# Antibody substitutions against a GNAT family acetyltransferase

Target, a GNAT family acetyltransferase from Lachnospiraceae: MNEIGEKETDEELLKGLISRINIADANEDVSFDVIWKDNHAAGFAFYSVDGGIKGVIPPGYGYIMEFYVEETWRRKGIGTDCVRRICERLKKVGCENIYLTSVPGSEEFWKNCGFTSTDLLDPDNGLHIWIRNI

Starting antibody Fv, numbered sequentially along each chain: VH: QVQLQQSGAELMKPGASVKISCKATGYRLLLYSFEWVKQRPGHGLEWIGEILPATGETHYNEKFKGKATFTADKSSNTAYMQLSSLTSEDSAVYYCARRTILIELQQRYWGQGTSVTVSS VL: DIKMTQSPSSMYASLGERVTITCKASQDVGVYLNWFQQKPGKSPKTLIYRTSTLFDGVPSRFSGSGSGQDYSLTISSLEYEDMGIYYCLQSYKSPYTFGSGTKLEIK

Co-folded model of the target and the binder:
């Protein structure tokens, strides 16, 4: 799995990045950031001020849709620092809470970033919702 | 509980055009691509292409360029596929599917299918 | 285009039997391998995405595995409702392509 980024530097990876950029360009509340370290693209983050999930999440929460750090850059604090910066940006624009859904295997990372698992489920993907007050 | 509802069966003459709709329930319309799939008896499943309503981006299987045209209505969460210059080879069941664009959550929900029959 | 070769094309198995269906890609598709079940007259139903992640509501007797070019769908203990046609799909490179299907019948 550690070579996924190298295998995905092809046409499909570029297509996916373009789509995310275009979504962010078309929607003021959506951001797509490349994570840079020492002139290398170490990852990306896709996040928004969210409209909510009826009956589950009120409007106005921050929402981290995707967060990825390349394996060679993991466990050096880069991920935690970037999440902190995302939280600061979302707080600056008025969010008091941020939510996400954690894929299996990422739970400790999000816990270390100050997120807490809830009993709420995201109806679109069936995963547990994690929340952080900021 | 994501559900996709497709338009009803179509009986068409050769040379005509038909437009099939696919309406999805759900949230986060910005994150979803609508895919179209063709199934003829004995031919399995063929991916026709996709449209991302948030941006209008389309990607077509080259085999279907000129045959299929995708559009979407973001406000009604509905995708459309038009098939032009119909022949008997276009007689099939056509499915739509909704796919998230997020790399780790590429789940698909399927519509019930729309039968298109082209008769001479 | 990436060719997806499914094996077997059809099979018979007994209730409670462990069933394995394979899918071979003509090139490395990484984690972008999906499994669907289709019953007669019905639309496909997602079973597994990202090679091994169970779709919501799919029974735990289903599992997926593989990497690179070789992938498998396993049913640990076959039940009557598992009859149907199974398809793999690679979503690594456009155009996305399905395997030709495996028809599973109970003997």
């Amino acid at each position: 799995m550690n070579e996924i980024g190298e295998k995905e530097t092809d046409e499909e990876l570029l297509k996916g990045l373009i789509s995310r950029i275009n979504i962010a360009d078309a929607n003021e509340d959506v951001s797509f950031d490349v994570i840079w370290k020492d002139n290398h693209a170490a990852g990306f983050a896709f996040y928004s001020v969210d409209g909510g999930i009826k009956g589950v999440i009120p409007p106005g929460y921050g929402y981290i849709m995707e967060f990825y750090v390349e394996e060679t850059w993991r466990r050096k604090g880069i991920g935690t620092d970037c999440v902190r910066r995302i939280c600061e940006r979302l707080k600056k624009v008025g969010c008091e809470n941020i939510y996400l859904t954690s894929v299996p295997g990422s739970e400790e990372f999000w816990k270390n970033c100050g997120f807490t698992s809830t009993d709420l489920l995201d109806p679109d993907n069936g995963l547990h919702i994690w929340i952080r007050n900021i | 509980q994501v559900q996709l509802q497709q338009s009803g069966a179509e009986l068409m003459k050769p040379g005509a055009s038909v437009k099939i709709s696919c309406k999805a329930t759900g949230y986060r319309l910005l994150l979803y691509s609508f895919e179209w799939v063709k199934q003829r008896p004995g031919h399995g499943l063929e991916w026709i292409g996709e449209i991302l309503p948030a941006t209008g981006e389309t990607h077509y299987n080259e085999k279907f360029k000129g045959k299929a045209t995708f559009t979407a209505d973001k406000s009604s969460n509905t995708a459309y596929m038009q098939l032009s210059s119909l022949t008997s080879e276009d007689s099939a069941v056509y499915y739509c599917a909704r796919r998230t664009i997020l790399i780790e959550l590429q789940q698909r929900y399927w519509g019930q299918g729309t039968s298109v029959t082209v008769s001479s | 285009d990436i060719k997806m070769t499914q094996s077997p094309s059809s099979m018979y198995a007994s209730l409670g039997e462990r069933v394995t269906i394979t899918c071979k890609a003509s090139q490395d598709v990484g984690v972008y391998l999906n499994w669907f079940q289709q019953k007669p007259g019905k639309s496909p139903k997602t079973l597994i995405y990202r090679t091994s992640t169970l779709f919501d509501g799919v029974p735990s007797r289903f599992s997926g595995s593989g990497s690179g070019q070789d992938y498998s769908l396993t049913i640990s203990s076959l039940e009557y409702e598992d009859m149907g046609i199974y398809y793999c799909l690679q979503s690594y490179k456009s155009p996305y392509t399905f395997g030709s299907g495996t028809k599973l019948e109970i003997k």

Every structure and binding effect here is a computational prediction, not a measurement.

## CDR-H1 and its neighboring loops

Does the VH Y27N mutant outperform the starting sequence at binding? Yes, it is predicted to, and it becomes the parent sequence. In CDR-H1, the tyrosine lies against target I53, K54 and P123, while the smaller asparagine only grazes target D124. Elsewhere, VH L31 reaches target R20 and VH I103 reaches target Y68, though other contacts lapse. Removing the ring may let the loops settle differently.

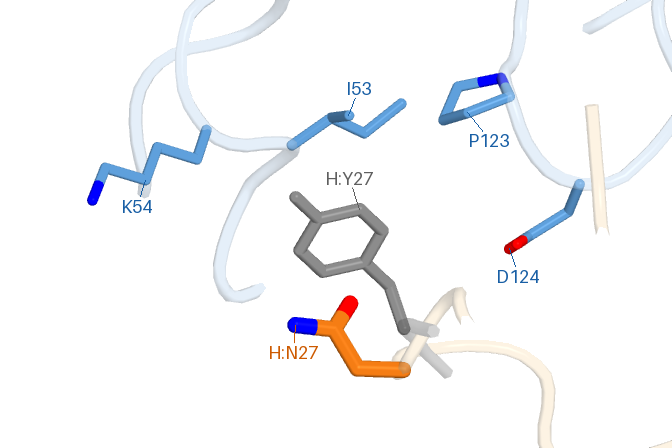
VH Y27N near target I53, K54, P123 and D124, with the old side chain gray, the new one orange and target residues blue. These views use one predicted model apiece and draw its polar contacts as dashes; the text goes by what most predictions agree on, which may be fewer bonds.

Does VH E50W+T55H+R98H hold onto the target as well as the parent sequence? No, its predicted hold is far weaker, and it cannot be placed reliably. In the parent sequence, CDR-H2 uses VH E50 for a salt bridge with target K15 and VH T55 to touch target N22 and I23, while VH R98 in CDR-H3 brushes target D124. Lost charges or added bulk could be responsible, but no substitution can be singled out.

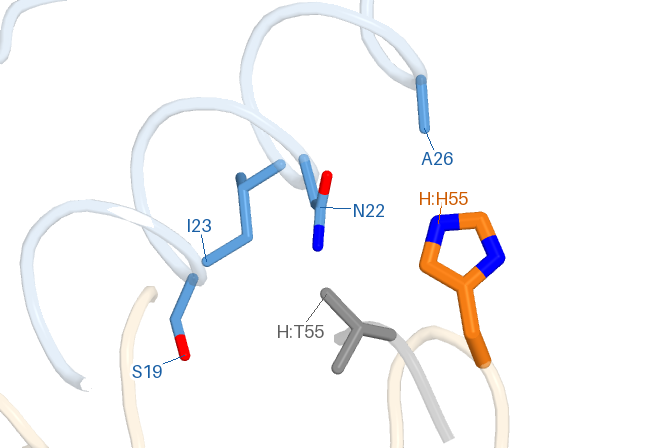
VH T55H, laid onto the earlier design's pose, with target S19, N22, I23 and A26.

## Along CDR-H3

What does VH E104Q do to binding? It is predicted to impair it severely. The glutamate rests on target Y68 and forms a salt bridge with target R74. Glutamine, similar in size but neutral, keeps only glancing contacts, and the salt bridge from VH R99 to target E12 also goes. A new one from VL D28 to target K7 does not compensate, suggesting that the negative charge at VH 104 matters.

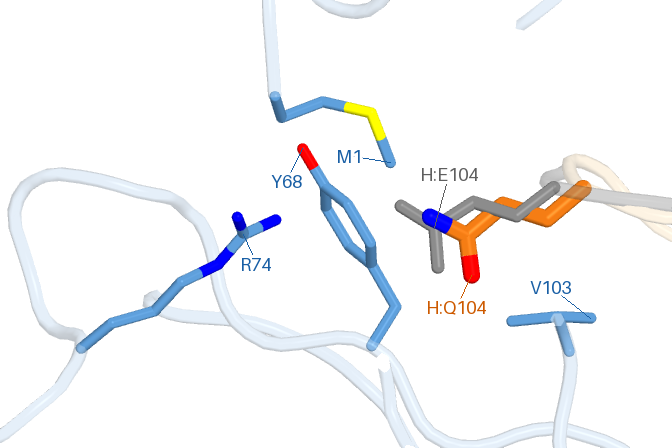
VH E104Q with target M1, Y68, R74 and V103.

Is VH L105S an improvement over the parent sequence? No, it is a large predicted step backward. Leucine nestles against target V103, N125 and L127, whereas serine makes no lasting contact. VH Q107 also loses its packing and hydrogen bond with target N125. A short polar side chain probably cannot cover this partly hydrophobic patch or steady the adjoining loop.

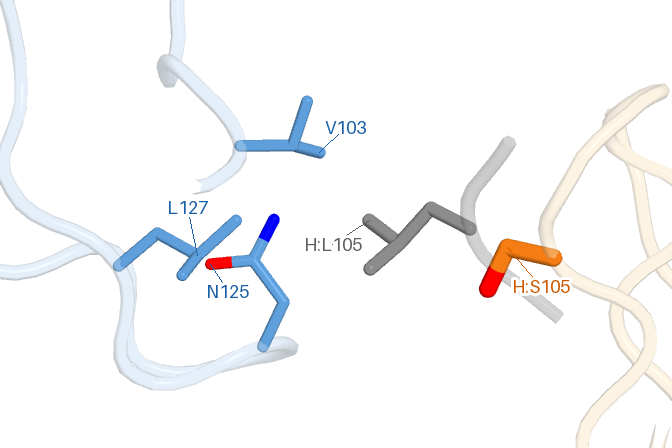
VH L105S with target V103, N125 and L127.

What consequence does VH L102M have for binding? Essentially none is predicted. Leucine packs against E66 on a target strand; methionine keeps that contact and adds target M65, while VL Y96 picks up target E12. The two side chains are similar in size and hydrophobicity, which may make them interchangeable here. The parent sequence keeps leucine.

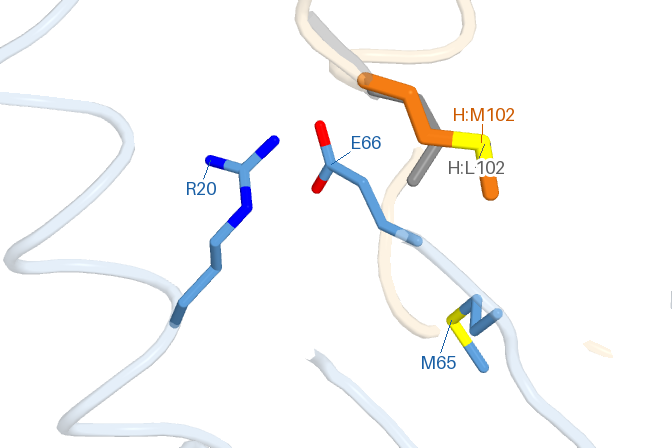
VH L102M with target R20, M65 and E66.

## CDR-L2 and CDR-H1

If the VL D56L mutant were made, would it lose grip on the target? Yes, its grip is expected to loosen. The CDR-L2 aspartate has no persistent partner, and leucine does reach target G126. However, VH R28 loses its hydrogen bond to target Y99, and VH L31 and VH I103 leave target R20 and Y68. These losses may outweigh both the new contact and the hydrogen bonds gained at target D124.

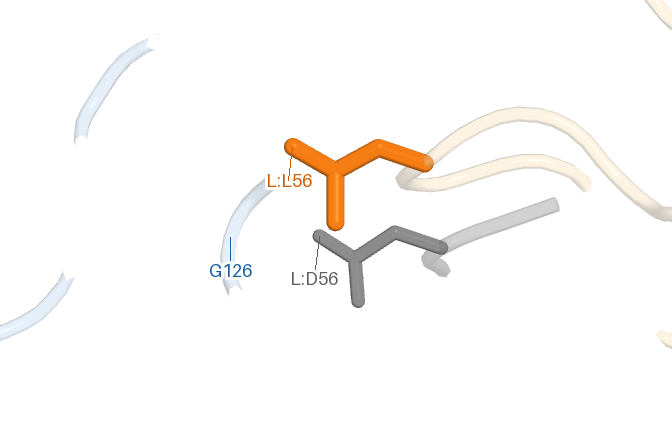
VL D56L with target G126.

Does VH R28Y outperform the parent sequence? No, it underperforms badly in the prediction, and its position on the target becomes uncertain. This CDR-H1 arginine packs against target I53 and Y63, hydrogen bonds to target Y63 and Y99, and forms salt bridges with target D122 and D124. Tyrosine offers neither the positive charge nor the flexible reach that this acidic site appears to need.

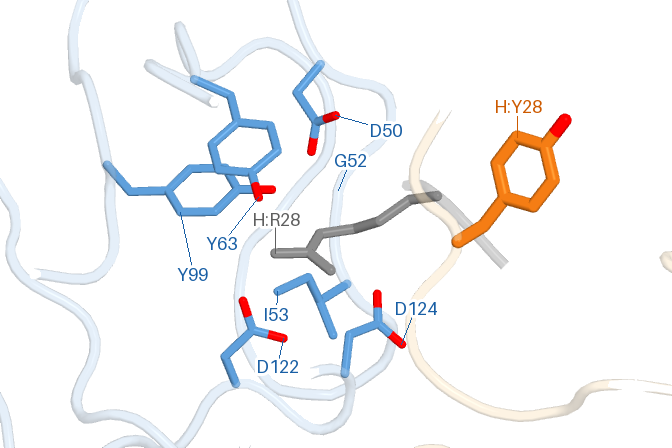
VH R28Y, laid onto the earlier design's pose, with target residues including Y63, Y99, D122 and D124.

## The middle of CDR-H3

Does VH E104S hold onto the target as well as before? No, it is modelled as holding far less well, with no dependable binding pose. Serine lacks both the length with which glutamate reaches target Y68 and the charge that pairs with target R74. Since glutamine preserves the length and also fares poorly, the carboxylate is the likely requirement.

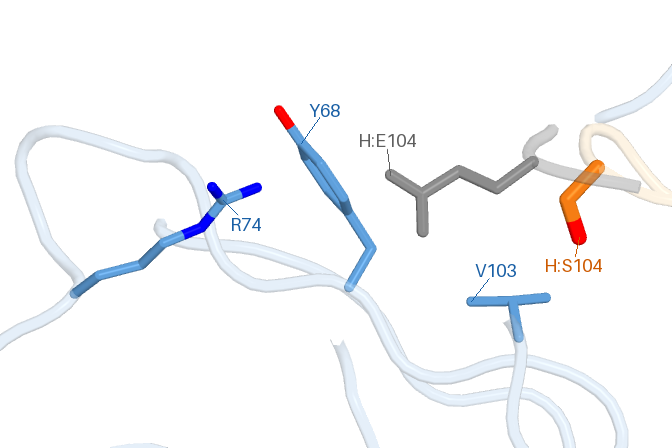
VH E104S with target Y68, R74 and V103.

How does VH I103A affect binding? It impairs predicted binding. Isoleucine sits against target L13, F44 and Y68, with a backbone hydrogen bond to target E66. Alanine merely skims target R20 and E66, and neighboring VH E104 loses target Y68 and R74. A methyl group seems too small to fill this hydrophobic site and hold the loop in place.

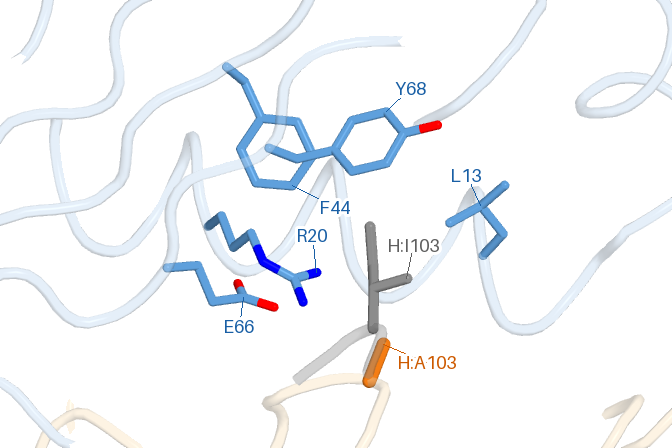
VH I103A with target L13, R20, F44, E66 and Y68.

Is VH I103W an improvement over the parent sequence? Yes, it is a predicted improvement, and it joins VH Y27N in the new parent sequence. Tryptophan keeps target L13, F44 and the backbone bond to E66. It gives up target Y68 but extends to I4 and the helical G16, L17 and R20, and hydrogen bonds to target E8. The pose shifts, and VH R99 loses target E12. Together with alanine, this suggests that the site rewards a large hydrophobic side chain.

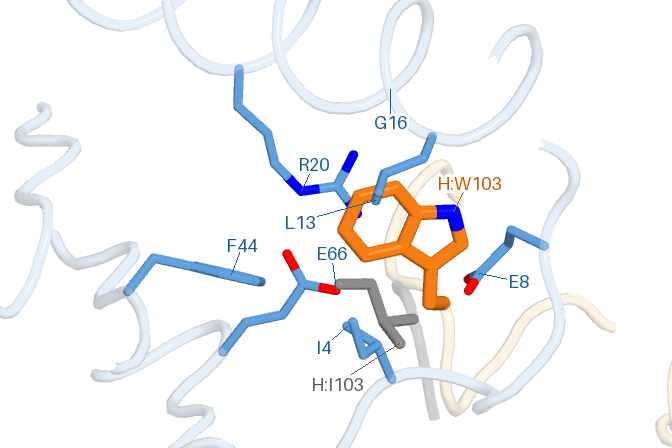
VH I103W with target I4, E8, L13, G16, R20, F44 and E66.

## The VH and VL loops together

What follows for binding from VH L102H + VL Y32K + VL Y96R? Predicted binding becomes much weaker, and no trustworthy pose emerges. In the parent sequence, VH L102 lies on target F46, M65 and E66, while VL Y32 and VL Y96 hydrogen bond to target E8 and E12. Positive charges might seem to suit those glutamates, but they replace existing bonds while histidine brings polarity to a largely hydrophobic patch. The individual effects cannot be separated.

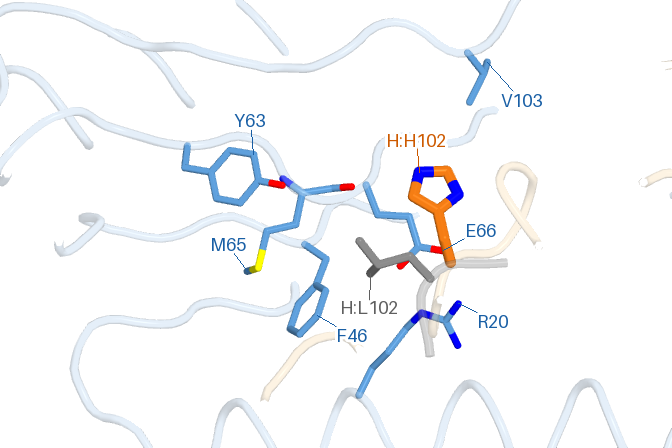
VH L102H with target R20, F46, Y63, M65, E66 and V103.

Would VH Y32Q + VH L105V + VL V31L lose grip on the target? Yes, its computed grip loosens greatly. VH Q32 drops the tyrosine's hydrogen bond to target D124. VH V105 packs only on target N125, where leucine lightly touches target T101, V103, N125 and L127. VL L31 loses valine's faint contact with target G5. The result echoes the shortening in VH L105S, although any of these substitutions could contribute.

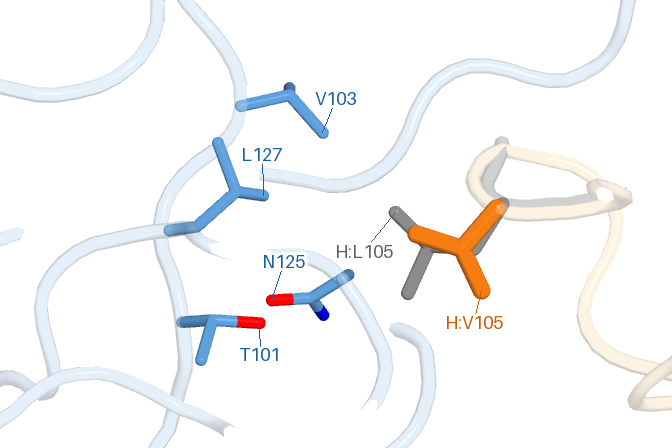
VH L105V with target T101, V103, N125 and L127.

Does VH L30I + VH T55S + VL Y32E outperform the parent sequence? Yes, it does in the prediction, and all three substitutions are carried forward. VH I30 trades leucine's contact with polar target N27 for hydrophobic I23, V30 and M65. VH S55 keeps threonine's contacts with target N22 and I23. VL E32 loses the hydrogen bond to target E8 and puts a like charge beside it, normally unfavorable. The hydrophobic packing is a plausible source of the gain, but no mutant isolates it.

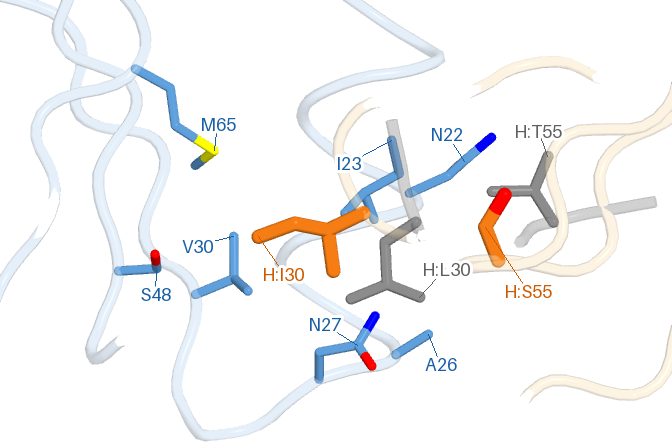
VH L30I+T55S with target residues including N22, I23, N27, V30 and M65.

## CDR-H1 and CDR-L3

Does VH L29P hold onto the target as well as before? Yes, about as well by prediction. Neither leucine nor proline engages the target steadily. Around them, VH N27 exchanges target G52 for I53 and K54, VH R28 gains target D50, and VH I30 loses target I23. These shifts in CDR-H1 may roughly cancel, and the parent sequence stays.

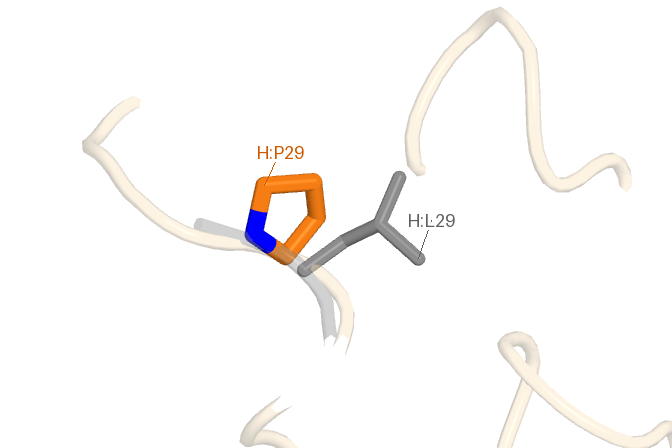
VH L29P, with no target residue close enough to be drawn.

What does VL S91D do to binding? It leaves predicted binding about the same and is not kept. Neither serine nor aspartate makes a sustained contact from this CDR-L3 position, so the added charge apparently finds no partner.

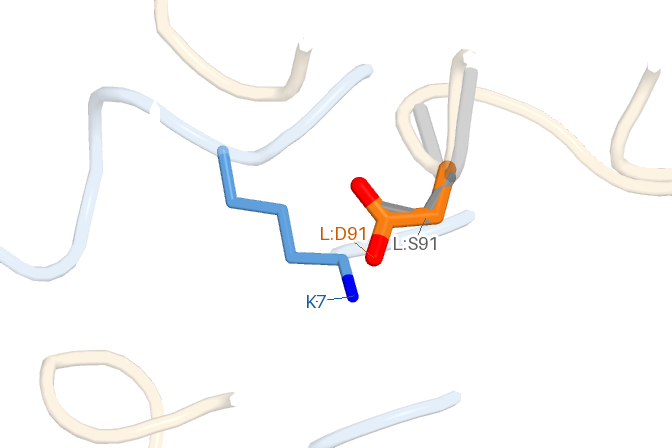
VL S91D with target K7.

## The whole interface

The best design carries VH Y27N+L30I+T55S+I103W and VL Y32E. It is predicted to bind far better than the start, with a confidently modelled interface.

Its sequence is: VH: QVQLQQSGAELMKPGASVKISCKATGNRLILYSFEWVKQRPGHGLEWIGEILPASGETHYNEKFKGKATFTADKSSNTAYMQLSSLTSEDSAVYYCARRTILWELQQRYWGQGTSVTVSS VL: DIKMTQSPSSMYASLGERVTITCKASQDVGVELNWFQQKPGKSPKTLIYRTSTLFDGVPSRFSGSGSGQDYSLTISSLEYEDMGIYYCLQSYKSPYTFGSGTKLEIK

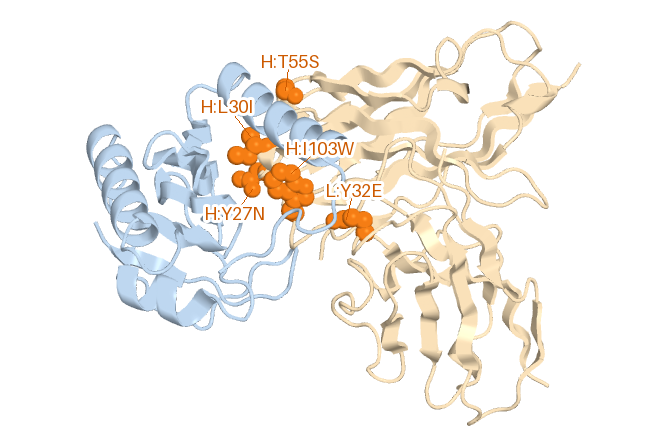
The final complex, with the target pale blue, the binder pale orange and side chains that differ from the start as orange spheres.

The predictions favor a CDR-H3 with a large aromatic at VH 103, between the target's L13–R20 helical stretch and F44. They favor leucine or methionine at VH 102 and leucine at VH 105, beside target V103 and N125. Glutamate is preferred at VH 104, although in the final model it contacts target N2, E3 and V103 instead of R74, so that salt bridge may not be the whole explanation.

In CDR-H1, they favor arginine at VH 28 for target D122 and D124, and asparagine over tyrosine at VH 27. With less certainty, they support isoleucine at VH 30 against target I23, V30 and M65, tyrosine at VH 32 for target D124, and glutamate at VH 50 for target K15.

The predictions argue against removing the charges at VH 28 and VH 104, shrinking VH 103 or VH 105, and placing leucine at VL 56, even though it adds a contact of its own.